The target is a DUF433 domain-containing protein from Halobacteriales.

Target sequence: MTQIVSTEGTLGGEPRIDGRRIGVLHIAARVIDKGEHPEDVAADYELDLAAVHHALAYYYDHPDEMQEWREKKHQAAQRAHERQLDPEKFRQHA

Starting antibody Fv, with heavy (HC) and light (LC) chains each numbered sequentially: VH: QVQLQQSGPRLVRPSQTLSLTCAISGDSVSSEDDSWSWIRQSPSRGLEWLGRTYYFKSWQNDYAVSVKSRITVNPDTSRNQFTLQLNSVTPEDTALYYCARADDFVTPFSPSLFLYWGQGTLVTVSS VL: QSALTQPASVSGSPGQSITISCTGTSSDVRRLDYVNWYQQHPDKAPKVLLYEASKRLSGVSSRFSGSKSGNTASLTISGLQAEDQADYHCSSYANLKEAVFGGGTKLTVL

Co-folded model of the target and the binder:
Amino acid sequence: MTQIVSTEGTLGGEPRIDGRRIGVLHIAARVIDKGEHPEDVAADYELDLAAVHHALAYYYDHPDEMQEWREKKHQAAQRAHERQLDPEKFRQHA
Amino acid sequence: QVQLQQSGPRLVRPSQTLSLTCAISGDSVSSEDDSWSWIRQSPSRGLEWLGRTYYFKSWQNDYAVSVKSRITVNPDTSRNQFTLQLNSVTPEDTALYYCARADDFVTPFSPSLFLYWGQGTLVTVSS
Amino acid sequence: QSALTQPASVSGSPGQSITISCTGTSSDVRRLDYVNWYQQHPDKAPKVLLYEASKRLSGVSSRFSGSKSGNTASLTISGLQAEDQADYHCSSYANLKEAVFGGGTKLTVL
């Protein structure tokens, strides 16, 4: 049976599909935010449809946790973008 | 503070193997948050993703169909780097080669979102 | 074969708006919800401006905006500045696991 697990060091510890590197927020972004059909998302990720629905159930059951993880992702993206703006300080030609 | 530093020869003869190395600082090649790709760029083909390696329970690889028969991307955890090997090169493999990190945590659509790039290595394949 | 097609070049004058297209096949319209846009200046690696068709990374100017209609994603740059002269690339996924890039668009600011 598909379970939602969290593992420190895997996707920052965010809730994900057991056995895969696919987070609850990955699935929620596609199905809920973009309106993709769950069966299409399942096919793309090579997941059982039940796994997609378990992720969606977790998402709806844990709204505060989901918001905290969204904020962590936003902050990580900000740090990555800042490094894109200044790549030359470590750049060297081979 | 993640940095990618490339090294490797800039001239390769036809039929030989092109080999490049990407050294990583500020992160681990075995991070389960990320995947590590090689991308090349030429005037005729633009940017082309070639392949990736990443760790989840074991080392995984994905390769572009166009090069799948000739490509290997390997991690080297002891030196915190990953390599590209492209066999049986022809002049059509002449390109600017980049290594890149996709941040699988930052965004759910990481297979094509590369936030960190190496400096690029121009490799010429000719006699 | 999940090609993304971009015009080879576009041009505009300072202060104008321009739009760069990234066209997929009609069967791949959902894939265009996940288009990323990169800016690349000469002799530099690409950097991300937008992801998921329209989301800006923090610190990217609001002059850059993205949209999608049908099988075409679009990058619009308003208030063109000389520093916007660069190559622009779109990317998405293909075959579940492959990344794919458009052919690139050279923007000239006249």

All structures and outcomes described here are computed predictions, and none has been measured.

## Trial 1

The edits are HC tyrosine 54 to aspartate, valine 106 to glutamate and tyrosine 116 to glutamine. On the target, whose residues carry no chain prefix here, the originals touch Arg21, Ala76/Ala77 and Ala80/Arg83, respectively.

Predicted binding is weaker, so the starting design remains the incumbent. HC Asp54 forms a salt bridge with Arg21, but the other two only graze the target. Polar side chains probably suit this alanine-rich helical face poorly.

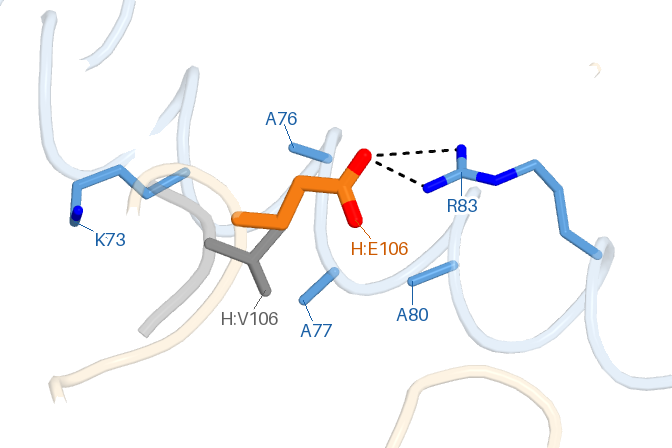
HC valine 106 (gray) to glutamate (orange), with target Lys73, Ala76 and Ala77 in blue. Only one of the repeated predictions is pictured each time, with dashes for its possible hydrogen bonds; the description keeps to bonds found in a majority of the models.

## Trial 2

HC phenylalanine 109 goes to valine, serine 110 to proline and tyrosine 116 to methionine. The phenylalanine rests against Arg30, the serine has no lasting contact, and the tyrosine covers Ala80 and Arg83.

This design ranks higher and becomes the incumbent. The edited residues gain no contacts, although LC Leu96 now reaches Tyr45. Proline might stiffen the loop, but the contacts offer no clear explanation.

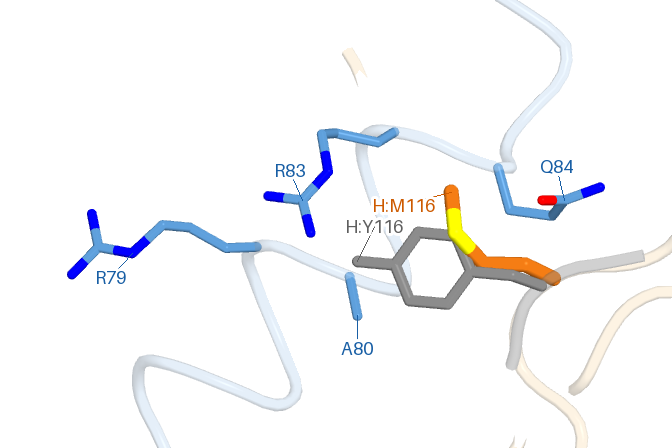
HC tyrosine 116 to methionine, beside target Ala80 and Arg83.

## Trial 3

Next come HC phenylalanine 56 to histidine, phenylalanine 105 to valine and valine 106 to leucine. HC Phe56 sits among Thr10, Arg16, Gly19, Arg20 and Arg21. HC Phe105 spans from Leu11 and Glu14 to Trp69, Lys72, Lys73 and Ala76, while HC Val106 touches Ala76 and Ala77.

The variant ranks far lower. It cannot be placed reliably on the target, so blaming the loss of two well-packed phenyl rings is only an inference.

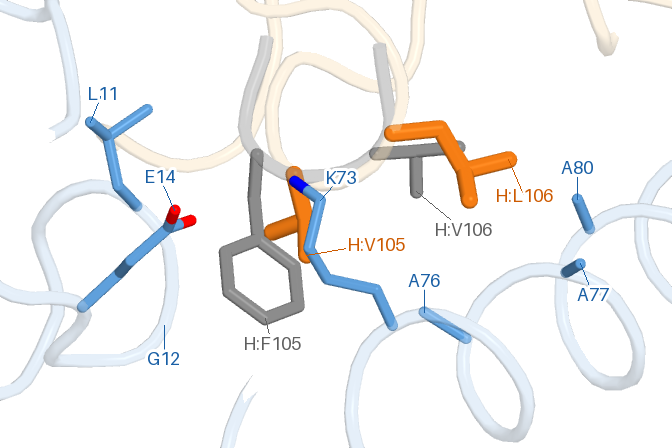
HC phenylalanine 105 to valine and valine 106 to leucine, with target Leu11, Lys73 and Ala76.

## Trial 4

HC phenylalanine 105 and proline 110 both go to glutamine, and LC aspartate 33 to glutamate. The ring bridges Leu11 and the Lys73 helix, the proline has no stable partner, and the aspartate touches Lys34.

Predicted binding is much weaker. HC Gln105 keeps Leu11 and a backbone hydrogen bond to Lys73 but loses the helix packing. The pose shifts, and LC Arg30 loses its salt bridge to Asp40. Reduced hydrophobic packing is a plausible cause.

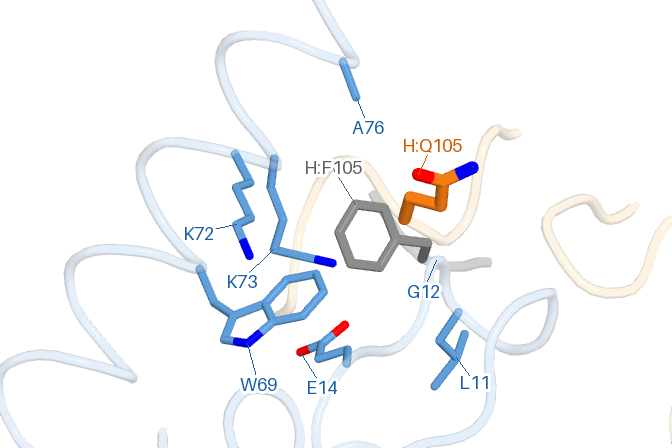
HC phenylalanine 105 to glutamine, with target Leu11, Trp69 and Lys73.

## Trial 5

This trial takes HC aspartate 104 to threonine, phenylalanine 105 to tyrosine and valine 109 to phenylalanine. The aspartate pairs with Arg21, the ring lies between Leu11 and Lys73, and the valine grazes Arg30.

The result is a much poorer predicted binder. HC Tyr105 keeps much of the old packing and HC Phe109 reaches Tyr45, but the salt bridges from HC 104 to Arg21 and LC Arg30 to Asp40 disappear. Those losses may outweigh the gain.

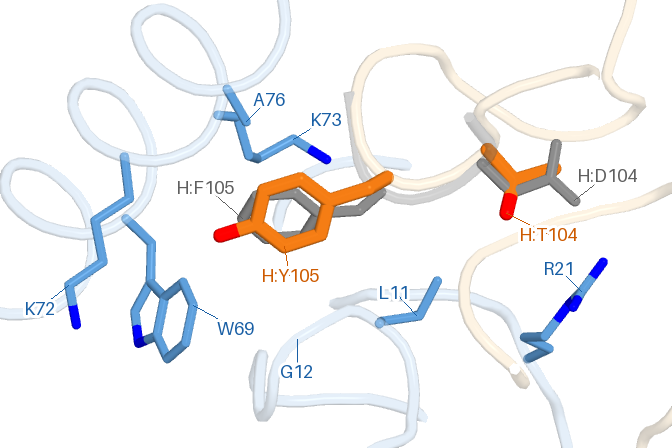
HC phenylalanine 105 to tyrosine and aspartate 104 to threonine, with target Leu11, Arg21 and Lys73.

## Trial 6

HC phenylalanine 105 to tyrosine returns, alongside proline 111 to phenylalanine and methionine 116 to tyrosine. Beforehand, the first bridges Leu11 and Lys73, the second has no lasting contact, and the third touches Arg83.

Predicted binding is stronger, and all three edits carry forward. HC Tyr105 adds a backbone hydrogen bond to His26, HC Phe111 brushes Arg21, and HC Tyr116 recovers Ala80. Any could contribute, and tyrosine at HC 105 is evidently tolerated in this setting.

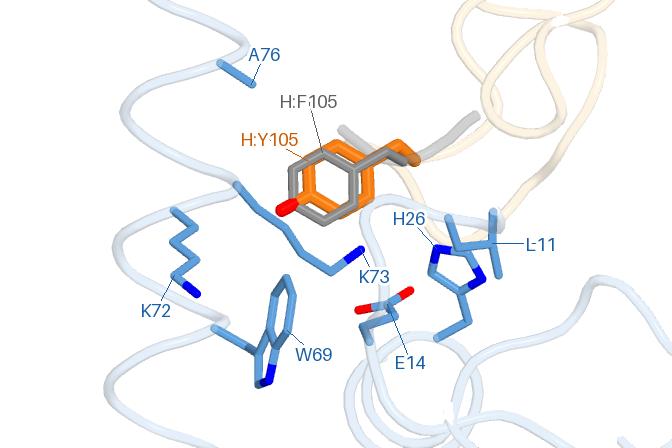
HC phenylalanine 105 to tyrosine, with target Leu11, His26 and Lys73.

## Trial 7

The edits are HC phenylalanine 111 to tyrosine, LC arginine 30 to tyrosine and LC serine 58 to aspartate. The first two lightly touch Arg21 and Glu36/Asp40, respectively, and the serine lies against Gln78.

The design ranks far lower, even though LC Asp58 gains a hydrogen bond to Gln78. HC Tyr111 still only brushes Arg21, and LC Tyr30 finds no stable partner. Removing a positive charge near an acidic patch may be costly.

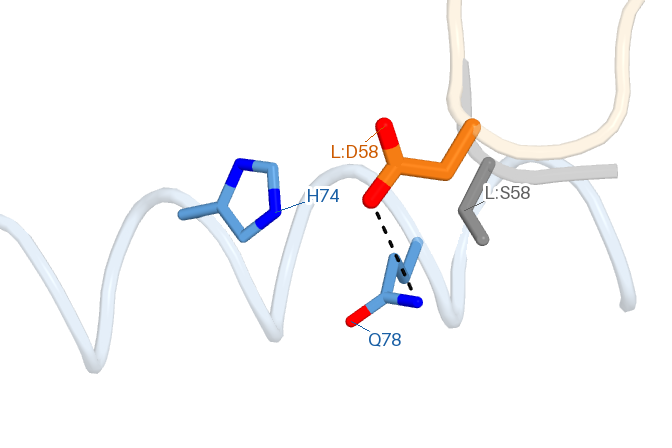
LC serine 58 to aspartate, beside target His74 and Gln78.

## Trial 8

HC aspartate 104 goes to tyrosine, HC proline 108 to serine and LC leucine 96 to isoleucine. The aspartate pairs with Arg21, the proline covers His26, Ala29 and Arg30, and the leucine touches Asp44 and Tyr45.

This is a better predicted binder and the new incumbent. HC Tyr104 lies against Leu11 and His26 and hydrogen-bonds to the Gly12 backbone, while HC Ser35 now bonds to Arg21. HC Ser108 keeps only a backbone bond to Tyr45, and LC Ile96 touches Tyr45 and Glu46. With HC Pro110 reaching His26 and HC Phe111 reaching Leu11, the added packing may more than replace the salt bridge.

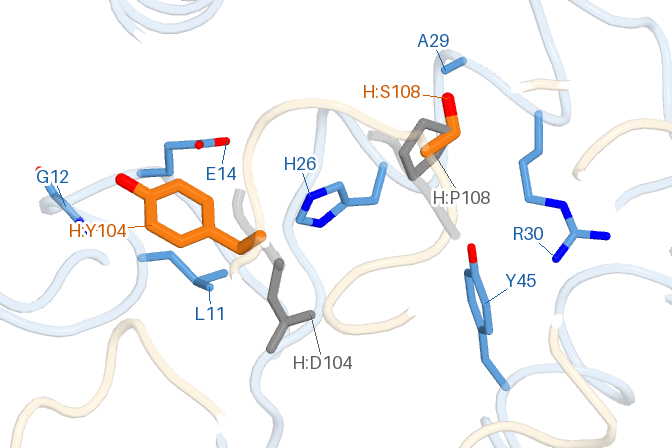
HC aspartate 104 to tyrosine and proline 108 to serine, with target Leu11, Gly12, His26 and Tyr45.

## Trial 9

Here HC phenylalanine 56 goes to tyrosine, tyrosine 105 to phenylalanine and proline 110 to tyrosine. They start against the loop around Arg20, the Lys73 helix and His26, respectively.

Predicted binding is far weaker. HC Tyr56 adds hydrogen bonds to Arg16 and the Arg20 backbone, and HC Phe105 packs broadly. However, HC Tyr110 turns to Tyr45 and HC Tyr104 stops packing against His26, suggesting a disturbed CDR-H3 loop.

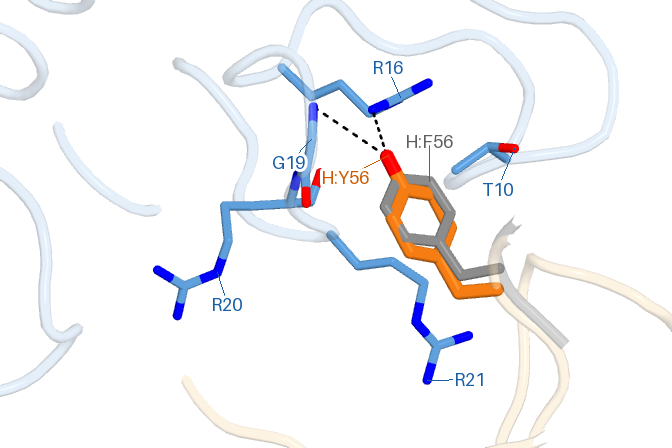
HC phenylalanine 56 to tyrosine, among target Arg16, Arg20 and Arg21.

## Trial 10

The edits are HC phenylalanine 56 to arginine, tyrosine 104 to serine and threonine 107 to isoleucine. The phenylalanine sits in the arginine-rich loop, the tyrosine contacts Leu11, Gly12 and His26, and the threonine grazes His26.

The variant ranks much lower, with no dependable binding geometry. Charge repulsion at HC 56 and lost packing at HC 104 are reasonable guesses.

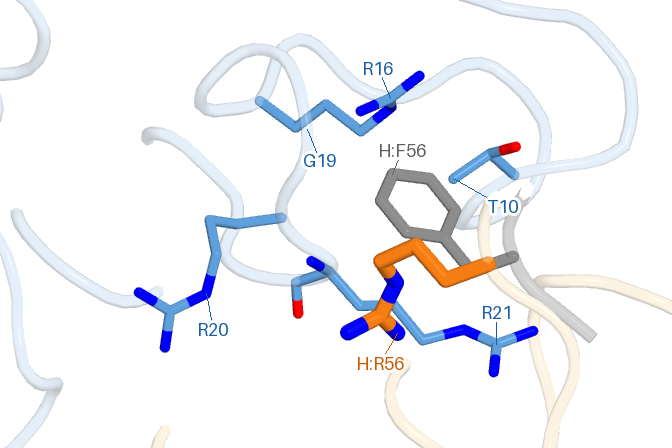
HC phenylalanine 56 to arginine, with target Arg16, Arg20 and Arg21.

## Trial 11

HC tyrosine 104 goes to histidine, HC proline 110 to serine and LC tyrosine 34 to glutamate. Both HC residues touch His26, while the LC tyrosine engages Arg30, Lys34 and Glu36.

A much poorer predicted binder results. The antibody shifts, HC His104 moves to Arg21, HC Ser110 loses contact, and LC Glu34 just brushes Arg30. Weakening two separate patches probably accounts for the drop.

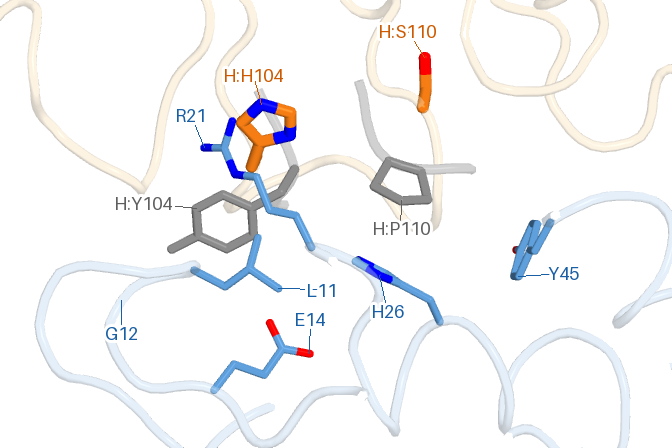
HC tyrosine 104 to histidine and proline 110 to serine, with target Leu11, Arg21 and His26.

## Trial 12

This trial takes HC aspartate 34 to asparagine, HC tyrosine 105 to leucine and LC isoleucine 96 to proline. The aspartate's backbone bonds to Arg21, the tyrosine covers Lys73, Ala76 and Ala77, and the isoleucine touches Tyr45 and Glu46.

Predicted binding is essentially unchanged, and the incumbent stays. HC Asn34 keeps the backbone bond, HC Leu105 contacts Leu11 and Lys73, and LC Pro96 meets Asp44 and Glu46. A sizeable hydrophobic residue may suffice at HC 105.

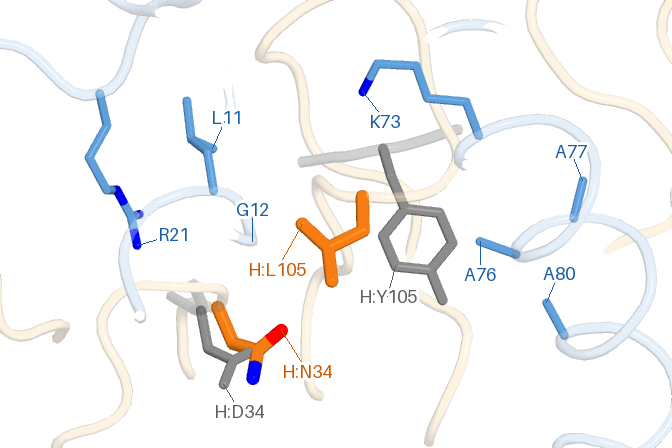
HC tyrosine 105 to leucine and aspartate 34 to asparagine, with target Leu11, Arg21 and Lys73.

## Trial 13

Next are HC tyrosine 104 to arginine, phenylalanine 111 to isoleucine and leucine 115 to isoleucine. The rings share Leu11 and also touch His26 and Arg21, respectively. The leucine skims Ala80 and Gln84.

The design ranks far lower. HC Arg104 lands near Arg21, HC Ile111 loses contact, and HC Ile115 remains peripheral. Repulsion between the arginines likely compounds the lost packing.

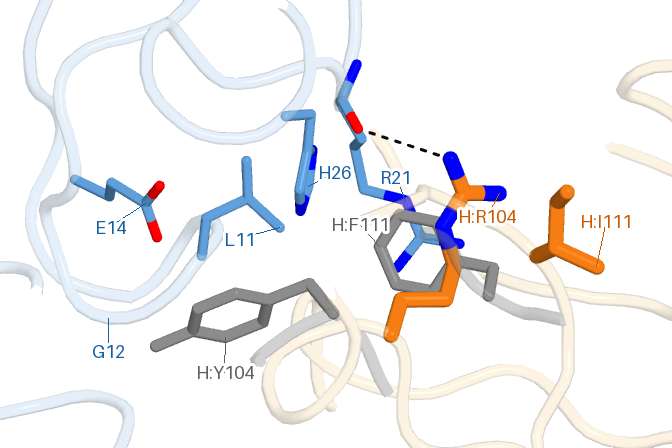
HC tyrosine 104 to arginine and phenylalanine 111 to isoleucine, with target Leu11, Arg21 and His26.

## Trial 14

HC serine 35 goes to alanine, tyrosine 104 to glutamate and tyrosine 105 to phenylalanine. The serine hydrogen-bonds to Arg21, and the tyrosines contact Leu11/Gly12/His26 and the Lys73 helix.

Predicted binding is weaker. HC Glu104 touches Leu11 and forms a salt bridge with Arg21, and HC Phe105 packs widely. That apparently fails to offset the lost hydrogen bonds from HC 35 and 104 and the lost HC Phe111 packing.

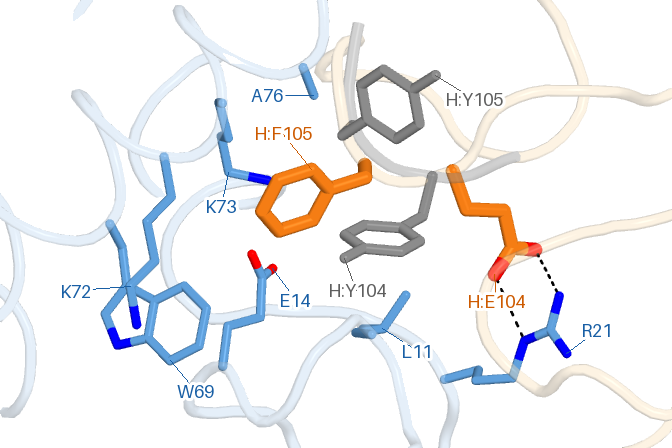
HC tyrosine 105 to phenylalanine and tyrosine 104 to glutamate, with target Leu11, Arg21 and Lys73.

## Trial 15

The edits are HC glutamate 32 to valine, HC phenylalanine 111 to tyrosine and LC lysine 97 to glycine. The glutamate hydrogen-bonds to Thr10, the ring touches Leu11 and Arg21, and the lysine grazes Glu46.

This variant ranks lower. HC Val32 still touches Thr10 but loses the hydrogen bond, HC Tyr111 bonds to Arg21 but leaves Leu11, and LC Gly97 has no partner. HC Arg52 also ends up near Arg21, possibly adding repulsion.

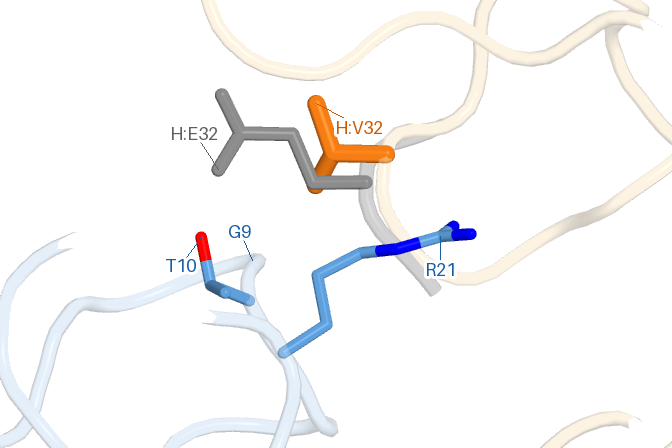
HC glutamate 32 to valine, beside target Thr10 and Arg21.

## Trial 16

HC glutamate 32 goes to tyrosine, HC leucine 115 to aspartate and LC serine 58 to valine. The glutamate bonds to Thr10, the leucine skims Ala80 and Gln84, and the serine contacts Gln78 and His81.

Predicted binding is much weaker. HC Asp115 gains a backbone bond to Gln84, but HC Tyr32 lacks the Thr10 bond and LC Val58 loses His81. HC Tyr104 also releases Gly12, so several losses probably add up.

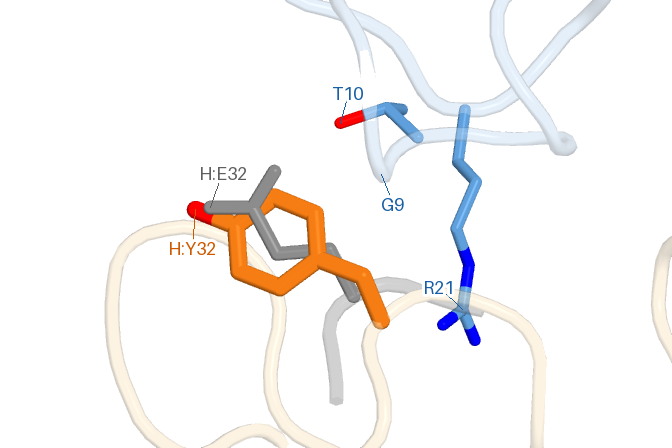
HC glutamate 32 to tyrosine, beside target Thr10 and Arg21.

## Trial 17

Here HC tyrosine 104 goes to serine, phenylalanine 111 to histidine and serine 112 to valine. Both rings lie against Leu11, while the serine has no lasting contact.

It is a far poorer predicted binder. HC Ser104 keeps only its backbone bond to His26, HC His111 grazes Arg21, and HC Val112 adds no contact. The smaller replacements at HC 104 and 111 likely leave this patch underfilled.

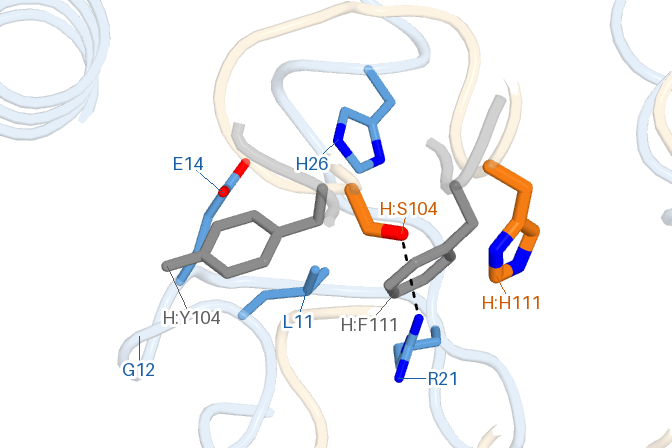
HC tyrosine 104 to serine and phenylalanine 111 to histidine, with target Leu11, Arg21 and His26.

## Trial 18

The edits are HC phenylalanine 56 to tyrosine, HC proline 110 to alanine and LC serine 58 to methionine. The originals touch the arginine-rich loop, His26 and Gln78/His81, respectively.

The design ranks far lower. HC Tyr56 again adds hydrogen bonds and LC Met58 reaches His74, but HC Ala110 leaves His26 and HC Tyr104 loses its Gly12 bond. Proline may be holding CDR-H3 in shape, although the other edits could also be responsible.

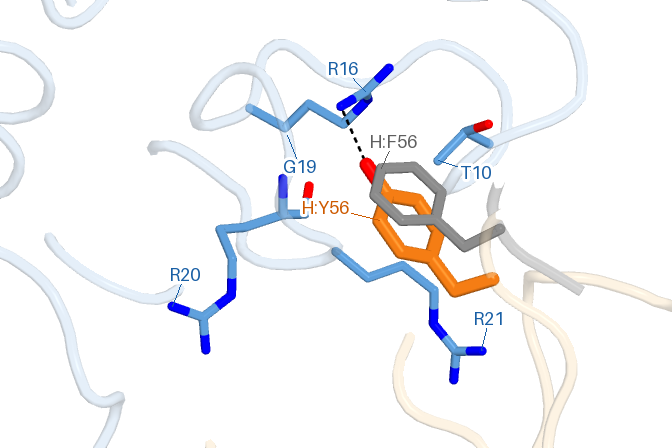
HC phenylalanine 56 to tyrosine, with target Thr10, Arg16 and Arg20.

## What the predictions favor

The best design overall comes from trial 8, and its predicted binding is far stronger than the starting design's. It carries HC Tyr104, Tyr105, Ser108, Val109, Pro110 and Phe111, plus LC Ile96.

Final sequence: VH: QVQLQQSGPRLVRPSQTLSLTCAISGDSVSSEDDSWSWIRQSPSRGLEWLGRTYYFKSWQNDYAVSVKSRITVNPDTSRNQFTLQLNSVTPEDTALYYCARADYYVTSVPFSLFLYWGQGTLVTVSS VL: QSALTQPASVSGSPGQSITISCTGTSSDVRRLDYVNWYQQHPDKAPKVLLYEASKRLSGVSSRFSGSKSGNTASLTISGLQAEDQADYHCSSYANIKEAVFGGGTKLTVL

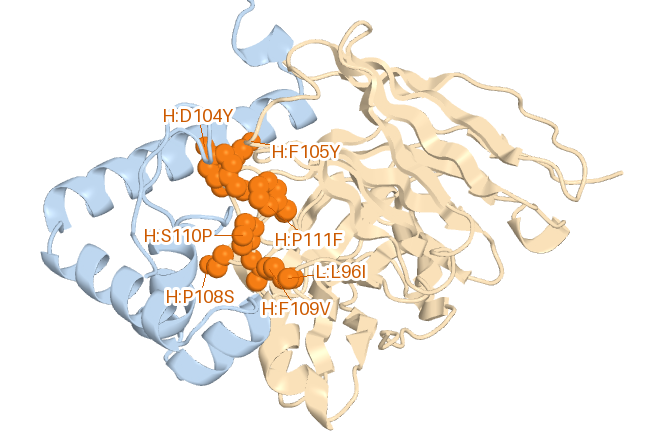
The final complex, with the target pale blue, the binder pale orange and side chains that differ from the start as orange spheres.

Because edits always come in groups, preferences at single positions are inferences. Around target Leu11, Gly12, Arg21 and His26, the predictions favor tyrosine at HC 104 for packing and hydrogen bonding, supported by HC Pro110 and Phe111. HC 105 suits a large hydrophobic residue near the Lys73 helix. The target's Thr10-to-Arg21 stretch favors a phenyl ring at HC 56 and hydrogen-bonding side chains at HC 32 and 35.

On the light chain, the favored residues are LC Arg30 near the acidic Glu36, Asp40 and Asp44, LC Tyr34 against target Arg30 and Glu36, and the small LC Ser58 beside Gln78 and His81.

The predictions disfavor positive charge near Arg21, serine or threonine at HC 104, and polar replacements for hydrophobic residues along the alanine-rich helix. An extra hydrogen bond or salt bridge is not expected to help when it costs established packing.